Scientist: The target is a bacterial TfoX N-terminal domain-containing protein: MAIHDKTAERVRKALTKQKEVEEKKMFGGLCFMVNGKMCVCVREEELMFRIDPKDYESILEKKKARPMIHNGNLMKGFVFVSIEEVKPEKEFGYWMELALDYNKSAKASKKNTKRKVPIPKKTTKKK

The starting minibinder is: HPLIRRTRRALEKLSRRIDRSQRELERLERTGEGVTPEELRQIRYQMDKVSSDKFFLEFFLDNGELGRIRKAYDRLEREVEELERMLERVR

The two are predicted to dock like this:
């Protein structure tokens, strides 16, 4: 198997706690849709992450990431990061958390009539 | 809004054509009938373009970017027509 298969498996494992994950072929790779919205796409040598457009320009200036340009259009909020760059677990976790945080915020506006916010029993972060 | 509603309705018809083309491509990939690996790669590339540009159009519709909708729809429609021609040619 190619090394990008291992990255797709790595992303799949990172998404096991999400309730609705679909895999679709798009953008020259395998895209993971979380709650009906694109979250992460895995290509041969790169990942594409969808992040908050408000953080987009700052992140491009500070991190080794490059913009997504599609048909000559700059797609704000989409960045490519090399698979080499995310080999350390801390870097992979950073990018995955950024993408999942944005994915949650888009979902937060869809349900305000029925659901109460559940009280968390344990922290989401462990030290 | 009337432009958004009209475009979504047209996109429903395009989406059914895209789904049909996807199933046809998957069948060709499984059987290899009448196609070369390079031809399959070209058709898969065209399907990837269609899928990506459909996502792009839906993004503009959801965000109300009225000035971009018509151009994105016209591009998608031409790409679907080309995909269908490619599939007919190898059938």
């Amino acid at each position: 198997m190619a090394i990008h298969d291992k990255t797709a498996e790595r992303v799949r494992k990172a998404l096991t706690k999400q309730k609705e994950v679909e895999e679709k072929k798009m953008f020259g790779g395998l895209c993971f849709m979380v709650n009906g919205k694109m979250c992460v796409c895995v290509r041969e040598e790169e990942l594409m992450f969808r992040i908050d457009p408000k953080d987009y320009e700052s992140i491009l200036e500070k991190k080794k990431a490059r913009p997504m340009i599609h048909n000559g259009n700059l797609m704000k909020g989409f960045v490519f990061v090399s698979i080499e760059e995310v080999k350390p677990e801390k870097e992979f976790g950073y990018w995955m958390e950024l993408a999942l945080d944005y994915n949650k915020s888009a979902k937060a506006s869809k349900k305000n009539t029925k659901r109460k916010v559940p009280i968390p029993k344990k922290t989401t972060k462990k030290k | 809004h009337p432009l958004i509603r009209r475009t979504r309705r047209a996109l429903e018809k395009l989406s059914r054509r895209i789904d049909r083309s996807q199933r046809e491509l998957e069948r060709l990939e499984r059987t290899g009938e009448g196609v070369t690996p390079e031809e399959l790669r070209q058709i898969r590339y065209q399907m990837d373009k269609v899928s990506s540009d459909k996502f792009f159009l839906e993004f503009f519709l959801d965000n109300g970017e009225l000035g971009r909708i018509r151009k994105a729809y016209d591009r998608l429609e031409r790409e679907v027509e080309e995909l269908e021609r490619m599939l007919e040619r190898v059938r």

All structures and binding outcomes here are computed predictions, not measurements.

The first design is D48N/F59D, in binder helix 2. Asp48 rests against target Met26 and hydrogen-bonds to the backbone of Phe27 and Gly28, while Phe59 grazes target Arg50. Would the predictions prefer it to the start?

Colleague: No, the start is predicted to bind better and remains the current lead. Asn48 bonds to the target's Lys25 backbone instead, and Asp59 forms a salt bridge with Arg50. That bridge apparently cannot replace the original contacts.

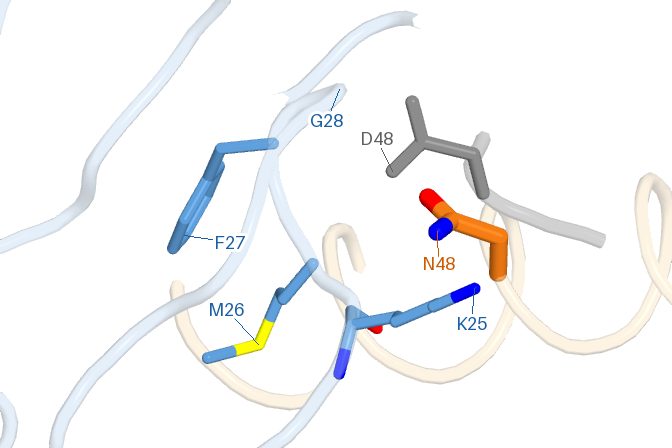
D48N beside target Lys25, Met26, Phe27 and Gly28, with the old side chain gray, the new one orange and target residues blue. These views use one predicted model apiece and draw its polar contacts as dashes; the discussion ignores those that don't recur across predictions.

Scientist: Binder Asp53, in helix 2, hydrogen-bonds to target His70 and Asn71, and Arg75, in helix 3, touches that asparagine. Does D53Y/R75Y undermine the current lead?

Colleague: No, it is predicted to keep pace, without replacing it. Both tyrosines touch target Asn71, and Tyr53 also bonds to it and meets His70, plausibly an even exchange.

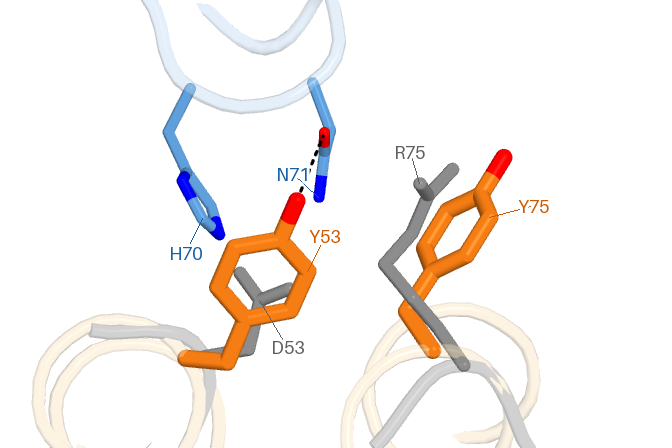
D53Y/R75Y with target His70 and Asn71.

Scientist: D53L/F56Y changes that same aspartate and binder Phe56, which touches target Met75. Does predicted binding rise?

Colleague: No, it stays flat in the model. The binder shifts and Leu53 makes no lasting contact, but Tyr56 reaches target Phe27, Met68, His70 and Met75, perhaps offsetting the lost hydrogen bonds.

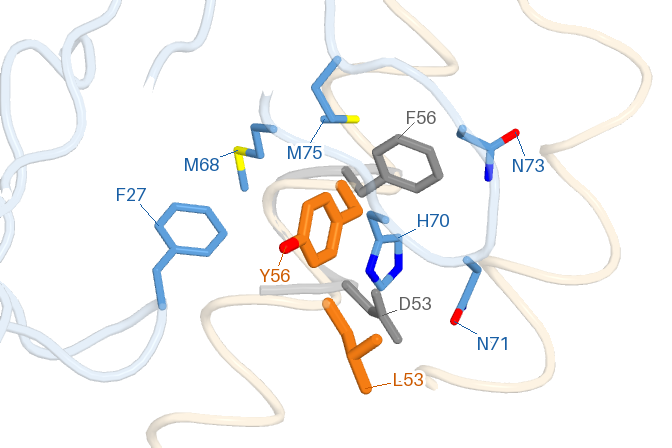
D53L/F56Y with target Phe27, Met68, His70, Asn71 and Met75.

Scientist: Binder Phe59 skims target Arg50, and Glu81, in helix 3, has no regular partner. What do you predict for F59M/E81D?

Colleague: Probably stronger engagement, making this the current lead. Met59 settles against target Phe78, while Asp81 stays free. The hydrophobic contact may help, though neither change is tested alone.

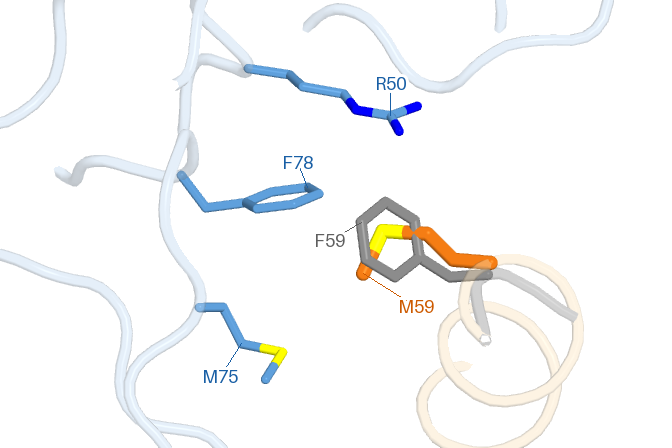
F59M with target Arg50, Met75 and Phe78.

Scientist: Binder Arg44, in helix 2, touches target Met1 near the similarly charged Lys25. Asp48 now also touches Met1. Would R44E/D48S be preferred?

Colleague: No, the current lead is expected to bind better. Glu44 only brushes target Met1, and Ser48 keeps just the Gly28 backbone bond. Lost contact seems to outweigh any relief from charge repulsion.

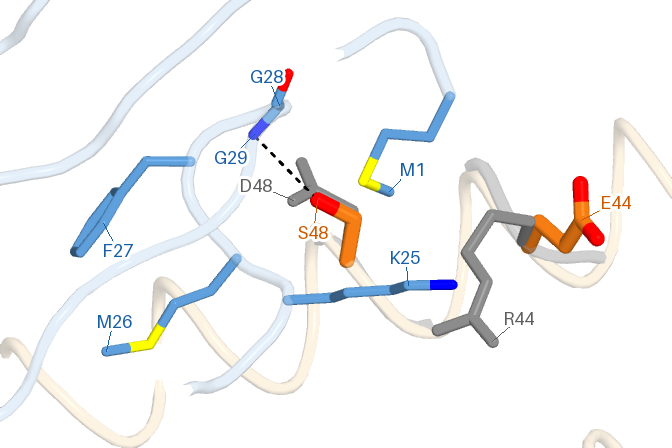
R44E/D48S with target Met1 and Lys25 through Gly29.

Scientist: D48T/R75L replaces the binder's backbone-gripping aspartate and the arginine beside target Asn71. Does it undermine the current lead?

Colleague: Yes, modelled binding weakens. Thr48 touches target Met26 without the backbone bonds, and Leu75 hardly reaches Asn71. Either loss could matter.

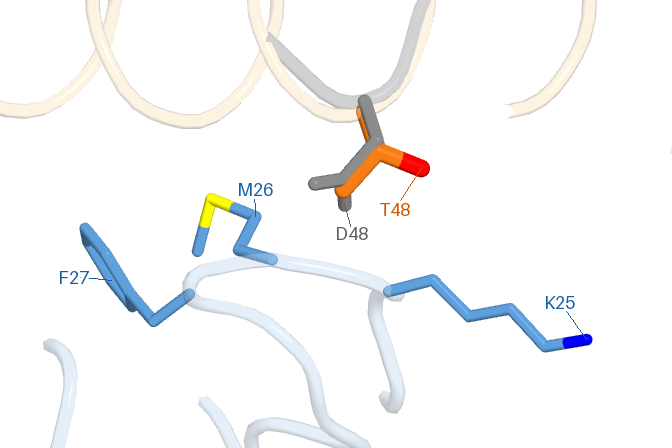
D48T with target Lys25, Met26 and Phe27, the old binder overlaid on the new pose.

Scientist: D53V/R75L changes both binder residues that meet target Asn71, including the aspartate bonded to His70. Does predicted binding rise?

Colleague: No, it is predicted to fall sharply, and the binder cannot be placed reliably. Removing both polar partners may be too much, since earlier designs that kept one there held level.

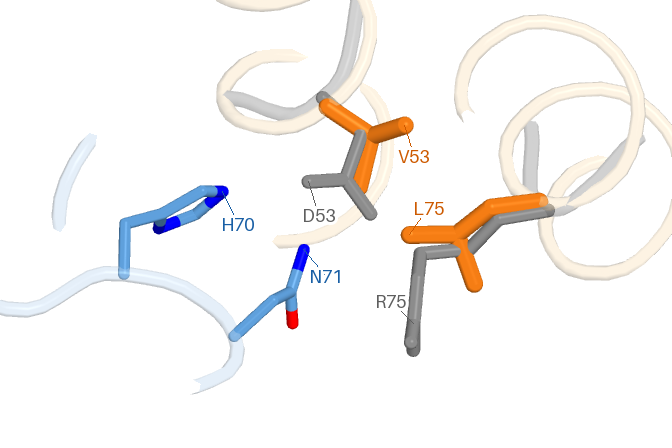
D53V/R75L overlaid on the earlier pose, with target His70 and Asn71.

Scientist: Binder Asp48 holds the target backbone, and Phe56 now lies among target Phe27, Met68, His70, Met75 and Phe78. What should D48F/F56Q do?

Colleague: Probably leave engagement unchanged. In a shifted pose, Phe48 meets target Met1 and Lys25, while Gln56 bonds to Asn71 and the His70 backbone. Binder Phe60 moves from target Met75 to Asn73, which binder Arg68 also hydrogen-bonds. These contacts may compensate for losing the aspartate.

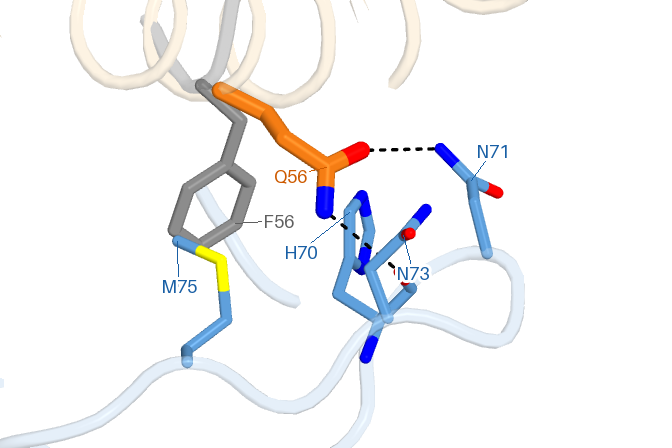
F56Q with target His70, Asn71, Asn73 and Met75, the old binder overlaid on the new pose.

Scientist: D48K/F56M replaces the same two residues, starting from the same contacts. Would it be preferred?

Colleague: No, the current lead is predicted to bind far better. No trustworthy pose emerges. Lysine cannot accept backbone hydrogen bonds and might repel target Lys25, but the pair leaves the cause open.

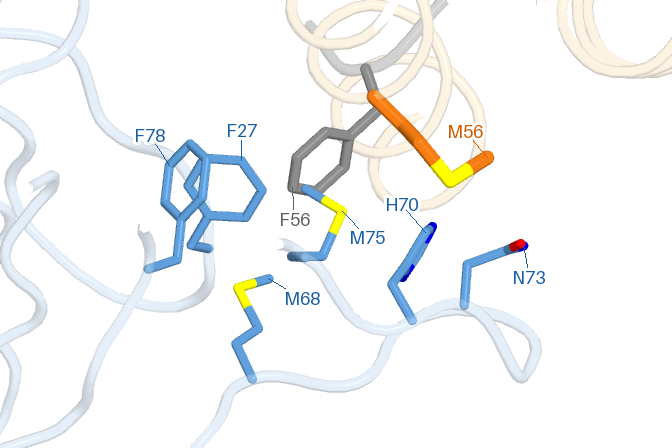
F56M with target Phe27, Met68, His70, Met75 and Phe78.

Scientist: D48Y/F60Y changes the backbone-bonded aspartate and binder Phe60, which leans on target Met75 from helix 2. Does it undermine the current lead?

Colleague: Yes, severely, by prediction. Tyr48 touches only target Gly28. Tyr60 keeps Met75 and adds a bond to Asn73, seemingly too little to replace the aspartate's grip.

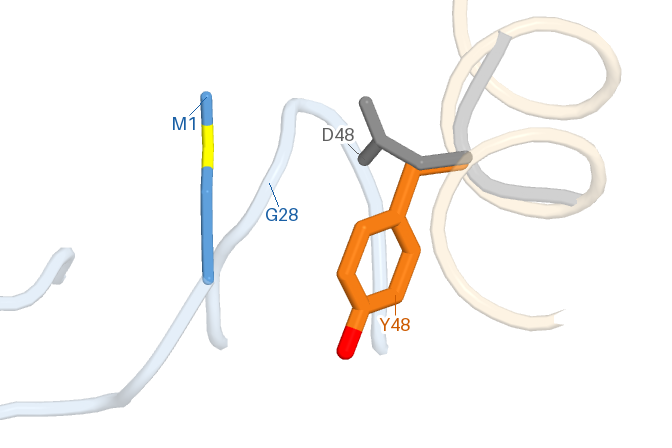
D48Y with target Met1 and Gly28, the old binder overlaid on the new pose.

Scientist: Binder Phe55 nestles against target Phe27, Met38 and Phe78, adjoining the patch under Phe56. Does predicted binding rise after F55G/F56H?

Colleague: No, computed binding drops steeply, with no dependable placement. Glycine removes a ring and can loosen the helix, and histidine is more polar, so the hydrophobic center probably gives way.

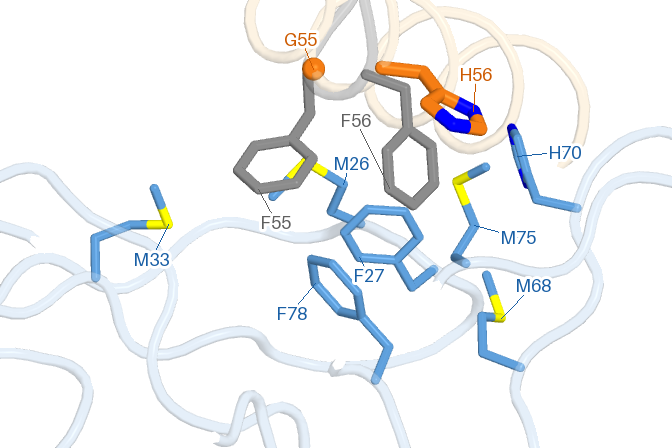
F55G/F56H overlaid on the earlier pose, with target Met26, Phe27, His70, Met75 and Phe78.

Scientist: Binder Phe56 covers that patch, and Met59 touches target Phe78. What do you expect from F56Y/M59W?

Colleague: Probably weaker engagement. Tyr56 keeps most partners and Trp59 meets target Met75 and Phe78, but binder Asp53 and Arg75 lose target Asn71, and Phe60 loses Met75. The added bulk may displace these neighbors.

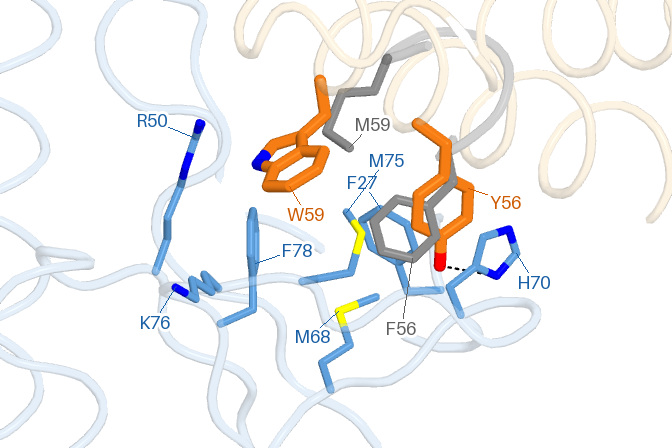
F56Y/M59W with target Phe27, Met68, His70, Met75 and Phe78.

Scientist: D48A/F60Y again changes the binder's contacts with the target backbone and Met75. Would it be preferred?

Colleague: No, the current lead is modelled to bind much better. The binder moves, putting Ala48 against target Arg66 and Pro67, with Tyr60 just skimming His70. Binder Ser51 loses target Met26, Ser52 its Phe27 backbone bond, and Phe56 its Phe27 contact. This suggests Asp48 helps align the helix.

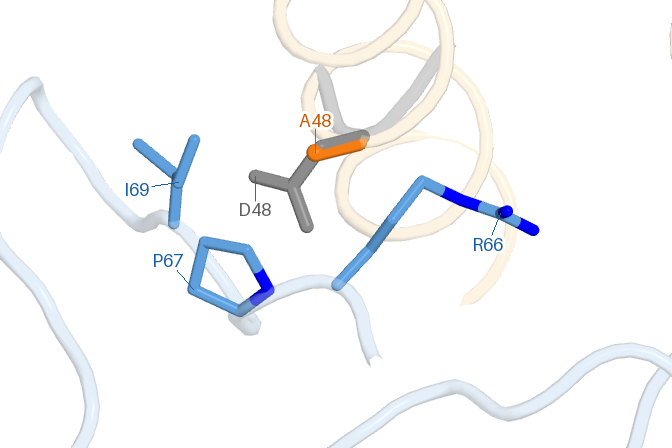
D48A with target Arg66, Pro67 and Ile69, the old binder overlaid on the new pose.

Scientist: Binder Ile43, in helix 2, has no consistent target contact, while Phe56 covers the patch around target Phe27 and Met75. Does I43L/F56M undermine the current lead?

Colleague: No, it brings a large predicted gain and becomes the current lead. Leu43 stays free. In a shifted pose, Met56 fits against target Phe27, His70, Asn73 and Met75, binder Met59 gains Met75, and Phe60 trades Met75 for Asn73. Flexible methionine may let the helix seat better, which points toward D48K as the earlier problem, although Leu43 could contribute here.

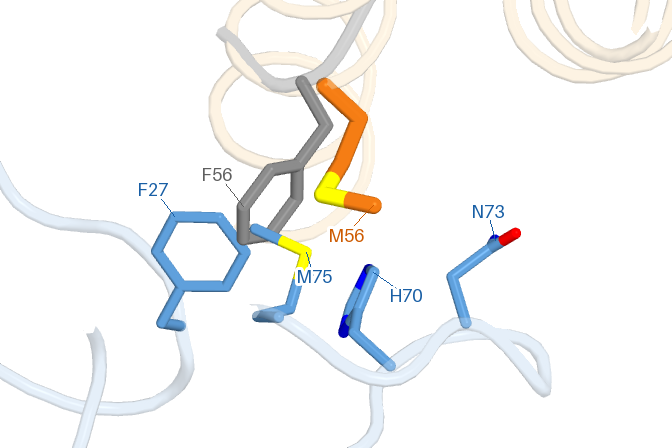
F56M with target Phe27, His70, Asn73 and Met75, the old binder overlaid on the new pose.

Scientist: Binder Ile4 and Arg9, in helix 1, lack lasting target contacts. Does predicted binding rise after I4V/R9K?

Colleague: No, it is expected to stay flat. The pose moves, but neither conservative replacement engages the target, which probably explains the tie.

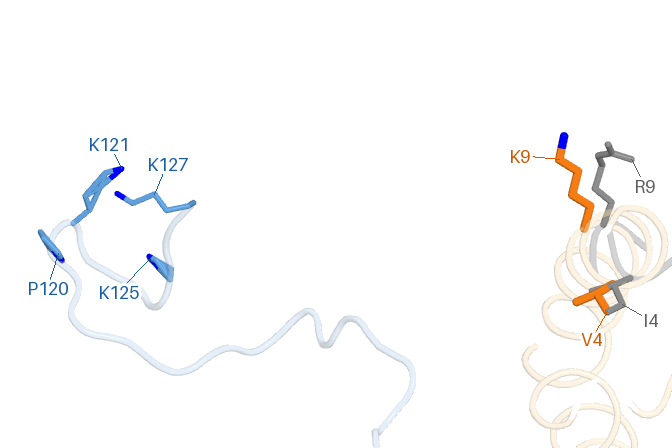
I4V/R9K with target Pro120, Lys121, Lys125 and Lys127.

Scientist: Binder Arg44 now has no regular partner, and Met59 touches target Met75 and Phe78. What do you predict for R44Q/M59F?

Colleague: Probably stronger engagement, so this becomes the current lead. Gln44 stays free, while Phe59 keeps both partners and adds target Arg50. The ring made little contact at the start, so it may suit the shifted helix better, though its effect is not separated from Gln44's.

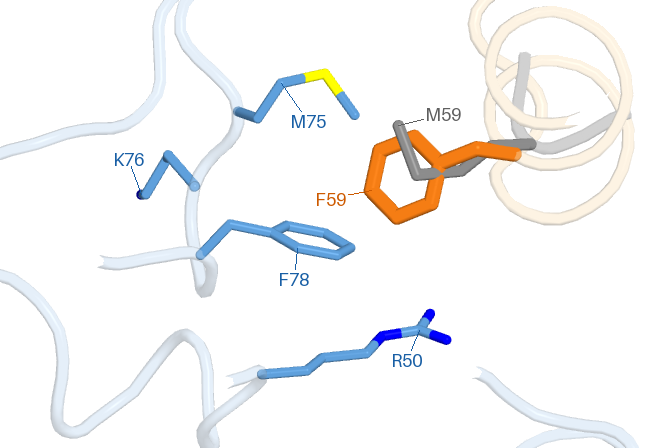
M59F with target Arg50, Met75, Lys76 and Phe78.

Scientist: F59D/R75D replaces that ring and the binder arginine touching target Asn71. Would it be preferred?

Colleague: No, the current lead is predicted to bind better. Asp59 forms a salt bridge with target Arg50 and keeps Met75 but loses Phe78. Binder Asp75 disengages and Met56 loses target Phe27, although Ser51 and Phe60 regain contacts. Again, the bridge seems insufficient compensation.

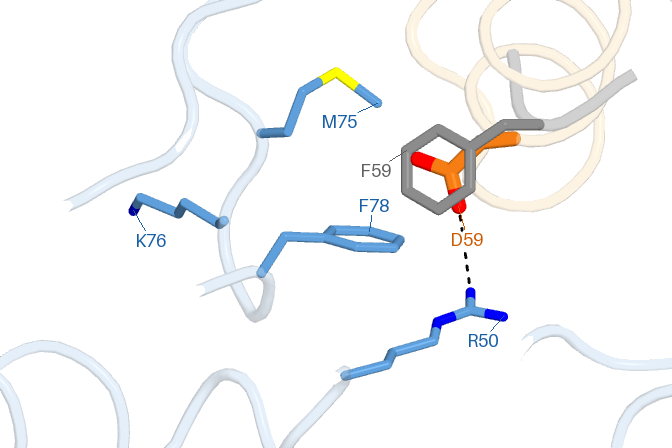
F59D with target Arg50, Met75, Lys76 and Phe78.

Scientist: Binder Ser52 touches target Phe27 and bonds to its backbone, while Phe59 spans target Arg50, Met75 and Phe78. Does S52M/F59Y undermine the current lead?

Colleague: Yes, predicted binding is far weaker. Met52 touches target Phe27 and His70 without that bond, and Tyr59 exchanges Arg50 for a Lys76 backbone bond. Binder Asp48 also loses target Met1, Met26 and Gly28, so the larger Met52 may pry that region away.

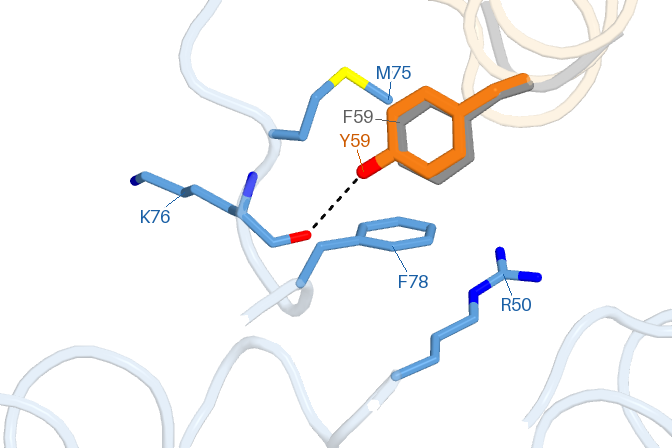
F59Y with target Arg50, Met75, Lys76 and Phe78.

Scientist: Which design is best overall?

Colleague: The one carrying I43L/R44Q/F56M/E81D, with position 59 back at phenylalanine. It is predicted to bind far better than the start, through a confidently modelled interface.

Its sequence is: HPLIRRTRRALEKLSRRIDRSQRELERLERTGEGVTPEELRQLQYQMDKVSSDKFMLEFFLDNGELGRIRKAYDRLEREVDELERMLERVR

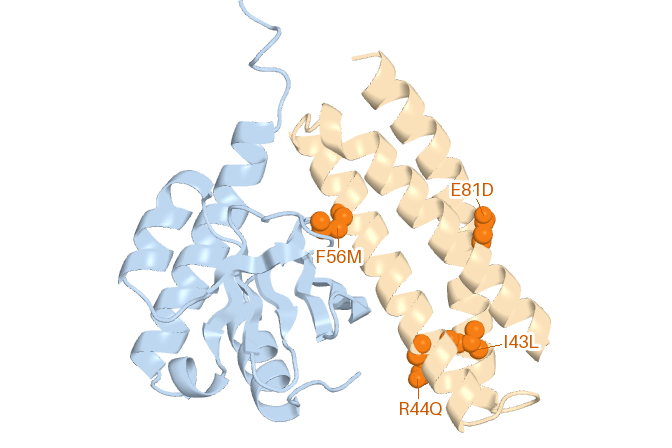
The final complex, with the target pale blue, the binder pale orange and side chains that differ from the start as orange spheres.

Scientist: What does this target want from a binder?

Colleague: The predictions favor a helix with a hydrophobic center and polar anchors. Binder Phe55, flexible Met56 and Phe59 cover the surface around target Phe27, Met75 and Phe78, with Phe60 beside target Asn73. Whether methionine or phenylalanine suits position 59 seems to depend on its neighbors. Binder Asp48 and small Ser52 hydrogen-bond to the target backbone at Gly28 and Phe27, while Asp53 bonds to target His70 and Asn71, supported by binder Arg75.

The predictions disfavor designs that remove Phe55, enlarge Ser52, add bulk at both 56 and 59, put aspartate at 59, or make both 53 and 75 aliphatic. Replacing Asp48 holds level only in a shifted pose with new contacts. Because the changes come in pairs, these preferences are inferences, best supported where they recur, as with keeping Asp48.